Client: The target is an ABM domain-containing protein from a Candidatus Bathyarchaeota archaeon.

Target sequence: MFIVVYHYKVPPEKAREYVLLERRAMEICLEHGCLGIELYRDAEDPSHWMEIERFRDEEHYLKVREAVEGDERMKRLYEEFANLIDVERCEAEKRIYLRML

Starting binder: MFDLVIGAKEDEEGNYKIVILHIDEDNPILNKYISDKAYSKEEAERIAKKFQEKVEEAKKKLTMEELKELLSKAIEEVEAE

The predicted pose of the binder on its target:
Amino acid sequence: MFIVVYHYKVPPEKAREYVLLERRAMEICLEHGCLGIELYRDAEDPSHWMEIERFRDEEHYLKVREAVEGDERMKRLYEEFANLIDVERCEAEKRIYLRML
Amino acid sequence: MFDLVIGAKEDEEGNYKIVILHIDEDNPILNKYISDKAYSKEEAERIAKKFQEKVEEAKKKLTMEELKELLSKAIEEVEAE
Repeated sequence: MFIVVYHYKVPPEKAREYVLLERRAMEICLEHGCLGIELYRDAEDPSHWMEIERFRDEEHYLKVREAVEGDERMKRLYEEFANLIDVERCEAEKRIYLRML
Repeated sequence: MFDLVIGAKEDEEGNYKIVILHIDEDNPILNKYISDKAYSKEEAERIAKKFQEKVEEAKKKLTMEELKELLSKAIEEVEAE
């Protein structure tokens, strides 16, 4: 099991719009073989989000990512995302974890 | 969340700046770029389209510096039109 974890900020007033956009992105990822995607918001800081994407291994992850990046439907989602967020205040971190148990 | 976002963002004057948001395994903190110059809506759309085409033609993972270089070329092509 190979997981990709994102931590990032979304303005709390945009949370509903972001969830709707993310659901459409998640559907595309799952169609290309992603094993599962989970989206969480911090219990104390409503601007802080965590997203977990699951893959079998690195090779699987790279294959799915390439397919999603080449999917024409993603172009509209990128445009919607750029218009939804405050680009200057956008913060994100990406980390990869390997299952040890 | 998206590892690469290419878009245009309207400023307060009704013009558009080109935006690149980029994160990857080698650069785990989001990199952000907003163009210095703003363009008309039509110019920004043409620039973004040419830029996206150049990114797709590269067929490899690009650094932010490489992305900015491709953006500069896309701008030159639109301005030469």

Consultant: The structures and effects I describe are a model's predictions, plausible but never measured.

Client: Is the binder's Gly7Ala mutant predicted to retain less affinity than the starting design?

Consultant: No, it is predicted to hold more, and becomes the running best. Gly7, in the first strand, has no lasting contact, whereas alanine grazes the target's Ala82. That hardly explains the gain; alanine may also stiffen the strand.

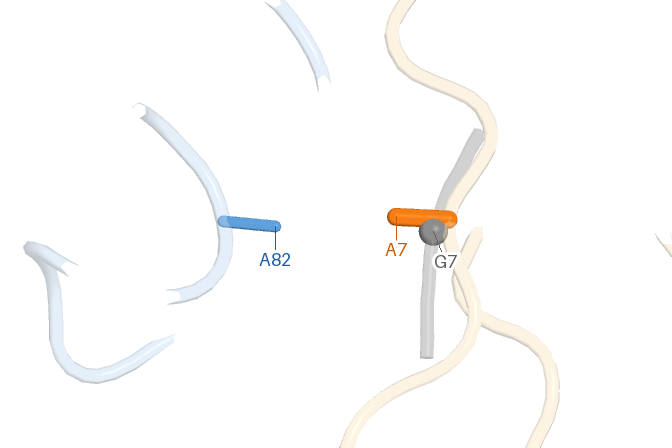
Gly7Ala beside target Ala82, with the old residue gray, the new orange and the target blue. Dashes in these pictures mark polar contacts in a single prediction; some don't hold up in repeat predictions, and the text doesn't count them.

Client: What is your estimate for Phe2Leu, Leu21Arg, Asp24Ser and Lys61Arg: do they strengthen, weaken or preserve binding?

Consultant: They weaken it greatly, by this estimate, leaving no reliable pose. The binder's Phe2 normally nestles among target Leu21, Ala25, Met74, Tyr78 and Phe81, and its own Leu21 meets Phe81. A smaller side chain and a charge probably suit that greasy patch poorly.

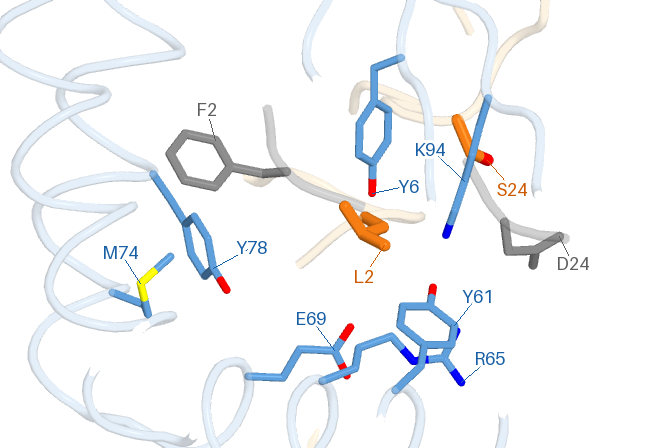
Phe2Leu and Asp24Ser overlaid on the earlier pose, near target Met74, Tyr78 and Lys94.

Client: Do Asp26Lys, Pro28Gly, Gln52Phe and Glu56Lys cost us any binding?

Consultant: No, they gain predicted binding, and all carry forward. On the binder's helix, Gln52 only brushes target Lys75, while Phe52 lies across Glu69 through Glu72, Lys75 and Tyr78. Lys56 turns repulsion from target Glu72 into a salt bridge. Both plausibly help, though neither is tested alone.

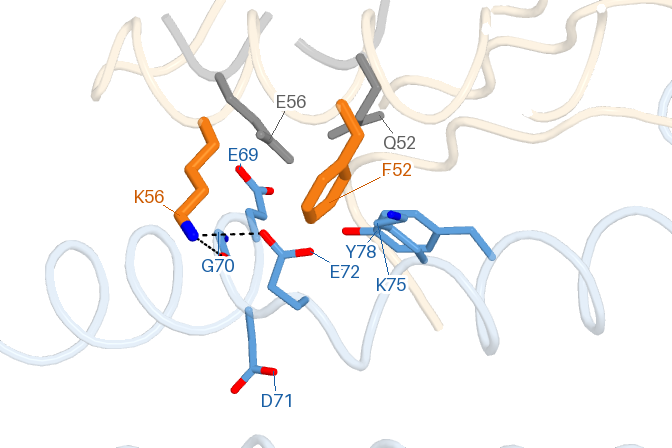
Gln52Phe and Glu56Lys with target Glu72, Lys75 and Tyr78.

Client: Do Gly28Ser, Leu30Phe, Lys32Arg and Lys59Leu impair binding?

Consultant: Yes, the model has it badly impaired. In the binder's third strand, positions 28 and 30 lose their backbone hydrogen bonds to target Lys94 and Ala92, and position 32 no longer bonds to Glu88's backbone. The pairing of binder and target strands seems to come undone.

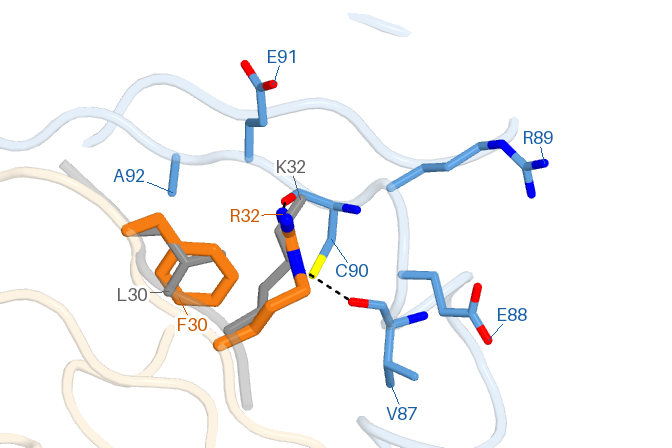
Lys32Arg and Leu30Phe along target Val87 through Ala92.

Client: With Phe2Leu, Asp3Arg, Glu25Gln and Lys61Arg, is the mutant stronger or weaker than the running best?

Consultant: Far weaker, as predicted. The binder's Asp3 hydrogen-bonds to target Tyr6 and Tyr61 and forms salt bridges with Arg65 and Lys94. Arginine gives those up and faces Arg65 with like charge, while Gln25 loses its own bridge to Arg65. Leu2 also leaves most of Phe2's pocket.

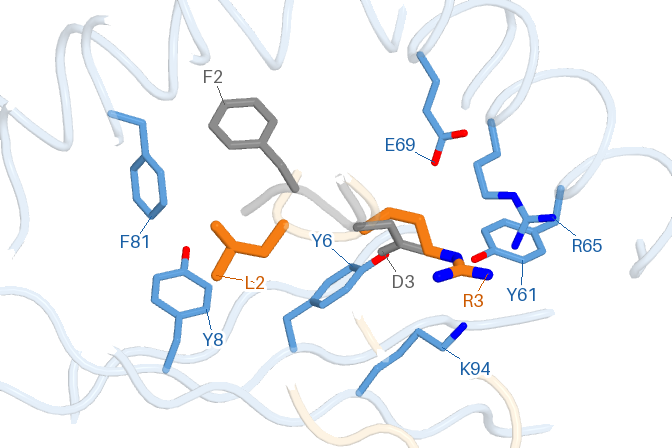
Asp3Arg and Phe2Leu near target Arg65, Phe81 and Lys94.

Client: Does the mutant with Ala7Ile, Ile29Lys, Ser40Lys and Phe52Arg retain less affinity?

Consultant: Yes, much less in the model. The binder's Arg52 keeps none of phenylalanine's contacts. Ala7 by now rests against target Tyr78 and Glu79, but isoleucine reaches only Glu79, perhaps because it is too bulky to sit as close.

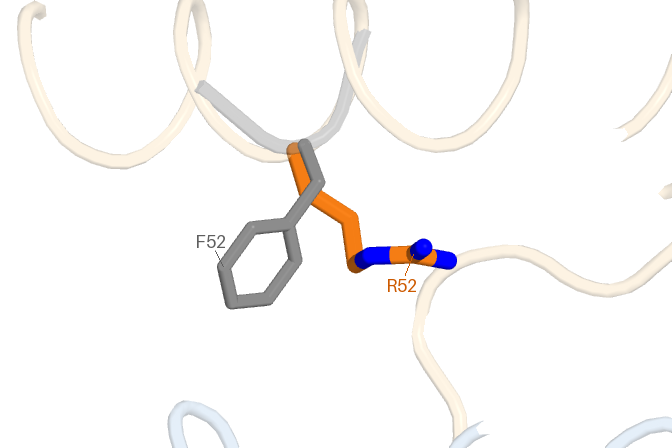
Phe52Arg with the old binder overlaid on the new pose, and no target residue near enough to draw.

Client: What is your best estimate for Ala7Ser, Ile29Val and Phe52Gln?

Consultant: They weaken binding, by this estimate. The binder's Gln52 has no lasting contact, and Ser7 slips off target Tyr78. That tyrosine seems to favor nonpolar neighbors.

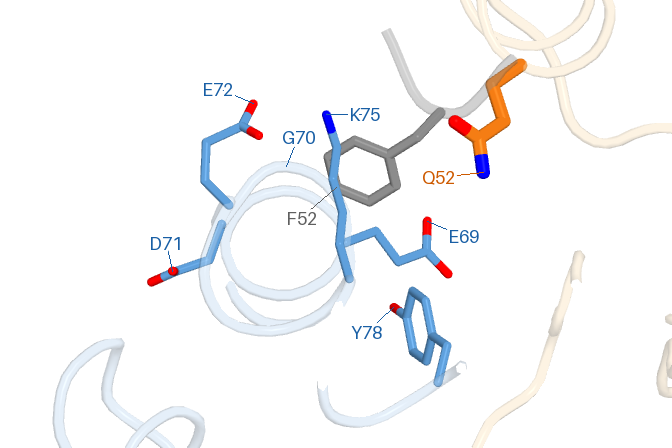
Phe52Gln near target Glu72, Lys75 and Tyr78.

Client: Do Asp3Glu, Lys9Leu, Leu21Val and Phe52Gln cost us anything?

Consultant: Yes, a large predicted loss, with no dependable pose. Leucine cannot replace the binder's Lys9 in bonding to the backbone of target Ala82 and Ile85, and Glu3 keeps the charge but may overreach. The blame cannot be divided.

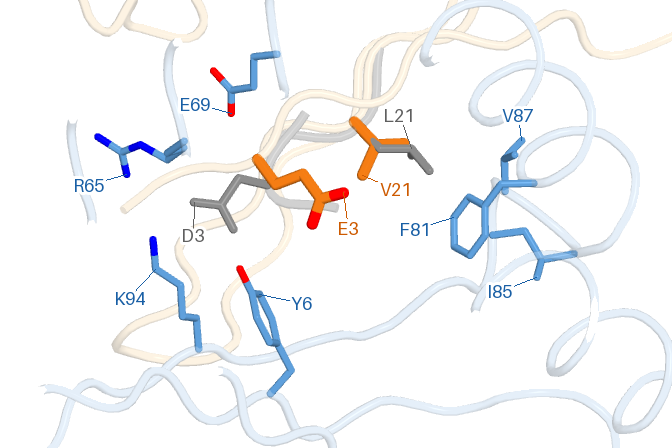
Asp3Glu and Leu21Val overlaid on the earlier pose, near target Arg65, Phe81 and Lys94.

Client: Do Leu4Phe, Leu21Tyr, Lys56Arg and Lys61Glu impair binding?

Consultant: Yes, severely in the prediction, which finds no convincing placement. The binder's Leu4 has a backbone bond to target Tyr78, and its Leu21 touches Phe81, so larger rings may crowd both sites. Glu61 would also oppose target Glu69, which Lys61 pairs with.

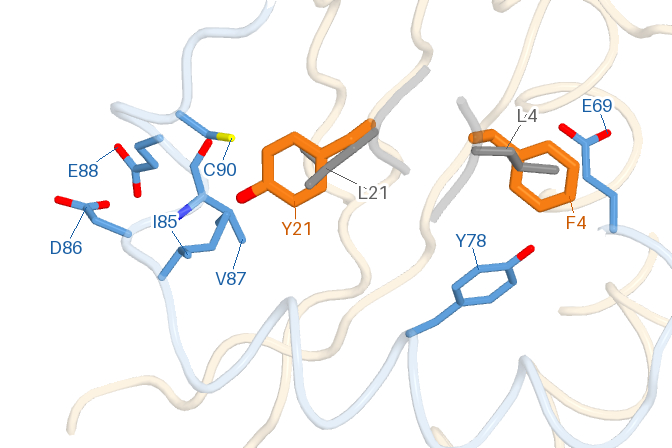
Leu21Tyr and Leu4Phe overlaid on the earlier pose, near target Tyr78, Ile85 and Val87.

Client: Is the mutant with Glu25Arg, Leu30Phe, Lys56His and Lys59Arg stronger or weaker?

Consultant: It is expected to be much weaker. The binder's Arg25 meets target Arg65 with like charge instead of a salt bridge, and His56 loses the bridge to Glu72. Phe30 again keeps its side-chain contacts but loses the backbone bond to Ala92, suggesting the ring pries the strands apart.

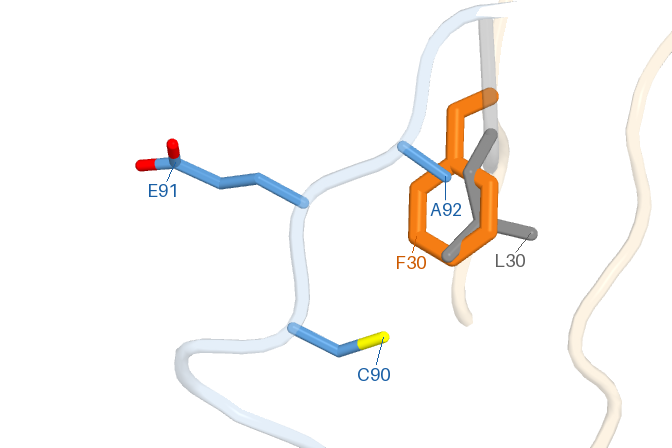
Leu30Phe against target Cys90, Glu91 and Ala92.

Client: With Asp3Asn, Glu10Ser, Leu21Asn and Lys56Arg, does the binder retain less affinity?

Consultant: Yes, it is computed to retain far less, and its pose is uncertain. The binder's Asn3 lacks the charge that attracts target Arg65 and Lys94, and Asn21 offers Phe81 a polar partner. Either could matter.

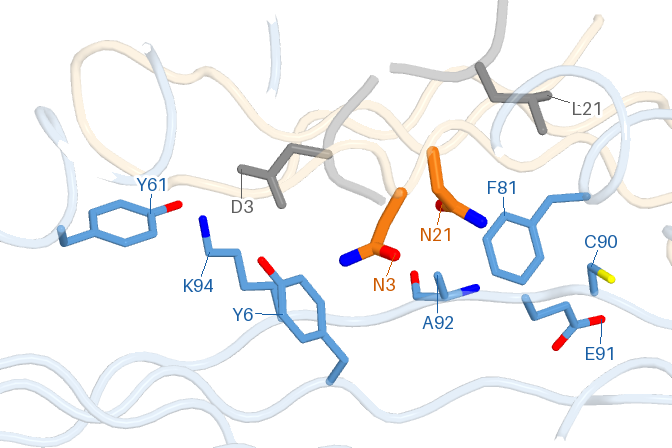
Asp3Asn and Leu21Asn with target Tyr6, Phe81 and Lys94.

Client: Would you estimate that Lys9Pro, Ile29Arg and Ile34Phe strengthen, weaken or preserve binding?

Consultant: They weaken it sharply, by this estimate, and no trustworthy pose emerges. Proline removes the binder's Lys9 side-chain bonds and probably distorts the first strand. Phe34 may also be too large where isoleucine meets target Val87 and Glu88.

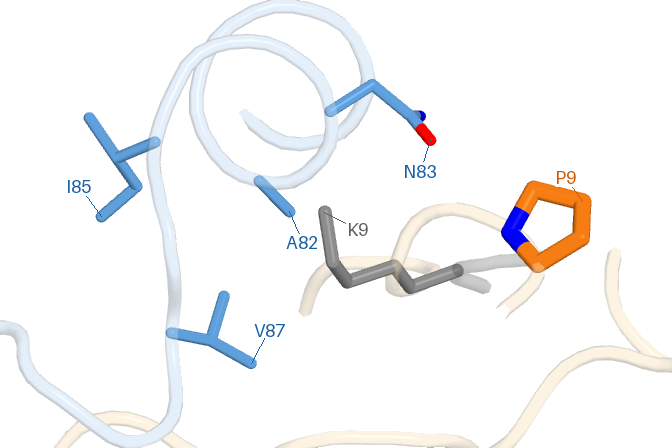
Lys9Pro overlaid on the earlier pose, near target Ala82, Asn83, Ile85 and Val87.

Client: Do Met1Gly, Ser40Thr and Phe51Ala cost us any binding?

Consultant: No, the model shows a gain, so this becomes the running best. The binder's Gly1 gives up methionine's contacts with target Tyr6, Tyr8 and Phe81, and its backbone now bonds to target Glu51 and Glu53 rather than Tyr18, Glu22 and Glu51. Binder Ala8 and Glu10 gain backbone bonds to target Asn83. Positions 40 and 51 make no lasting contact, so the benefit may come from the binder settling differently.

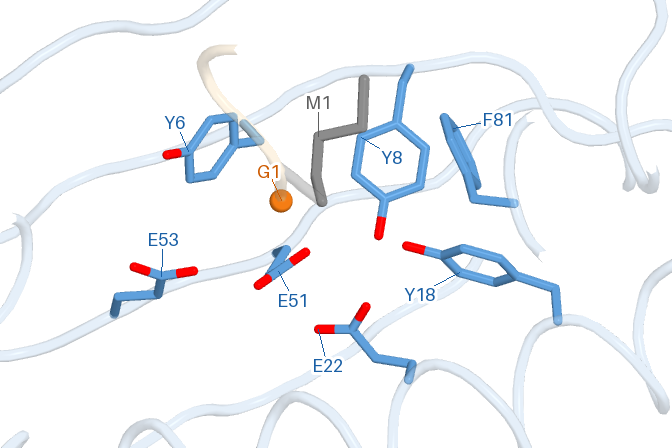
Met1Gly among target Tyr6, Tyr8, Glu51 and Glu53.

Client: Does Ile29Lys alone impair binding?

Consultant: No, predicted binding is left about intact, and the running best stays. Either side chain on the binder leans against target Glu93, and lysine forms no salt bridge there.

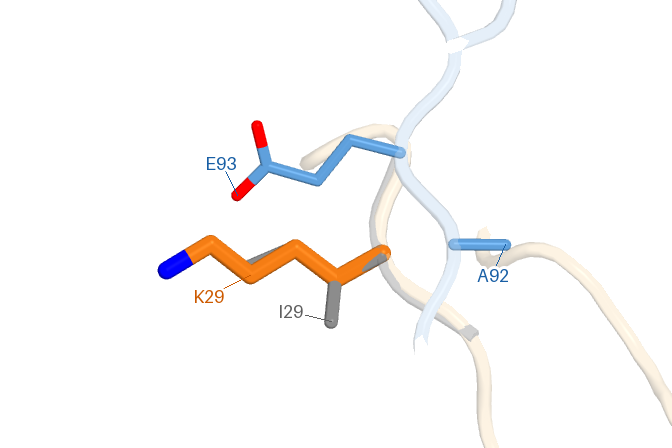
Ile29Lys beside target Ala92 and Glu93.

Client: Is the mutant with Gly1Asp, Glu10Lys, Lys32Pro and Lys61Pro stronger or weaker?

Consultant: Much weaker in the model, without a credible pose. The binder's Asp1 would bring negative charge toward target Glu51 and Glu53. Pro32 cannot supply lysine's bonds to the backbone of target Glu88 and Cys90, and likely disrupts its strand.

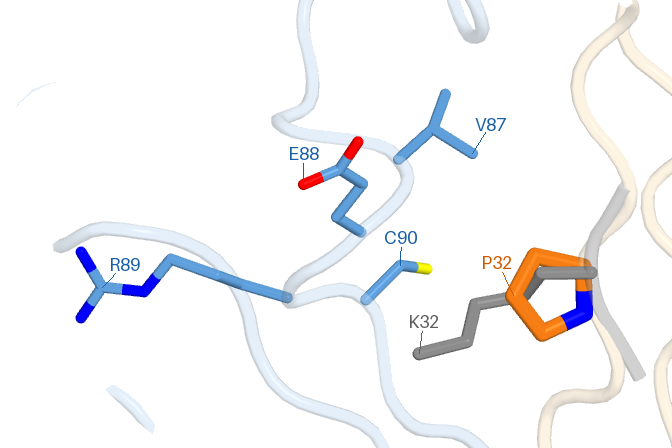
Lys32Pro overlaid on the earlier pose, along target Val87 through Cys90.

Client: With Glu10Lys, Ile29Lys, Glu45Gln and Lys49Tyr, does the binder retain less affinity?

Consultant: No, it is predicted to hold more, and all are kept. On the binder's helix, Gln45 replaces repulsion from target Glu79 with a hydrogen bond, and Tyr49 rests on target Lys75, where lysine had no lasting contact. Lys10 keeps the backbone bond to Asn83, and Ile29Lys is neutral alone, so the helix changes are the likelier contributors.

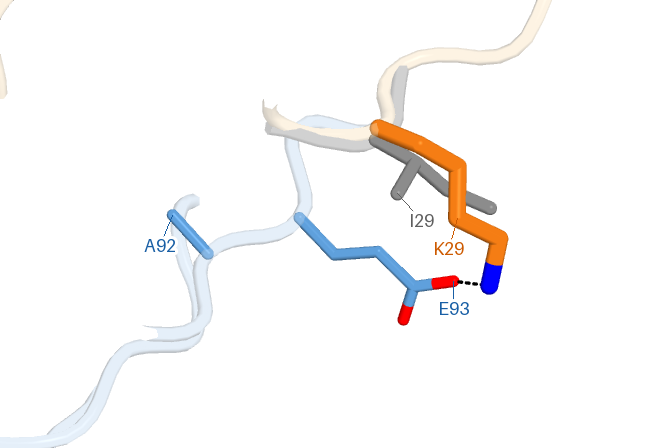
Ile29Lys near target Ala92 and Glu93.

Client: What is your best estimate for Asp3Ser, Ala7Asp and Glu53Lys?

Consultant: They weaken binding heavily, by this estimate, with no secure pose. The binder's Ser3 cannot form aspartate's salt bridges, Asp7 would put negative charge beside target Glu79, and Lys53 would repel Lys75, which Glu53 pairs with.

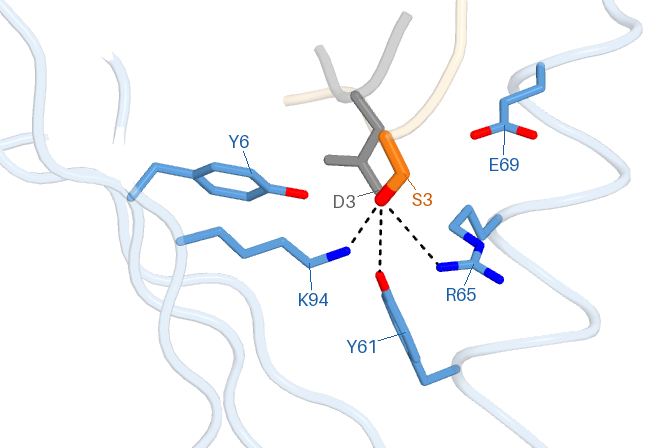
Asp3Ser with target Tyr6, Tyr61, Arg65 and Lys94.

Client: Which design is best overall?

Consultant: The one completed by Glu10Lys, Ile29Lys, Glu45Gln and Lys49Tyr. It is predicted to bind far better than the start, with a confidently modelled interface.

Final binder: GFDLVIAAKKDEEGNYKIVILHIDEKNGKLNKYISDKAYTKEEAQRIAYKAFEKVKEAKKKLTMEELKELLSKAIEEVEAE

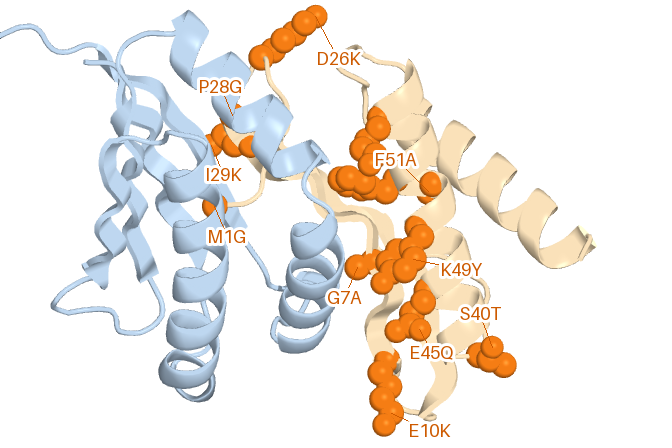
The final complex, with the target pale blue, the binder pale orange and side chains that differ from the start as orange spheres.

Client: What does this target want from a binder?

Consultant: The predictions favor the binder's aromatic Phe2 in the hydrophobic pocket, with acidic Asp3 and Glu25 facing target Arg65, and Asp3 also reaching Lys94. They favor small residues at binder positions 1 and 7, Leu21 against target Phe81, and Lys9 and Lys32 bonding to the target's backbone. Binder Gly28 and Leu30 maintain the strand pairing with target Lys94 and Ala92.

Along the binder's helix, they favor aromatic Tyr49 and Phe52 against target Lys75 and Tyr78, neutral Gln45 beside Glu79, and Glu53 and Lys56 opposite the complementary Lys75 and Glu72.

They disfavor prolines at binder positions 9 and 32, extra bulk at 7 and 30, positive charge at 3 and 25, and polar replacements at 21 and 52. Most of these changes come in groups, so their individual effects remain inferences.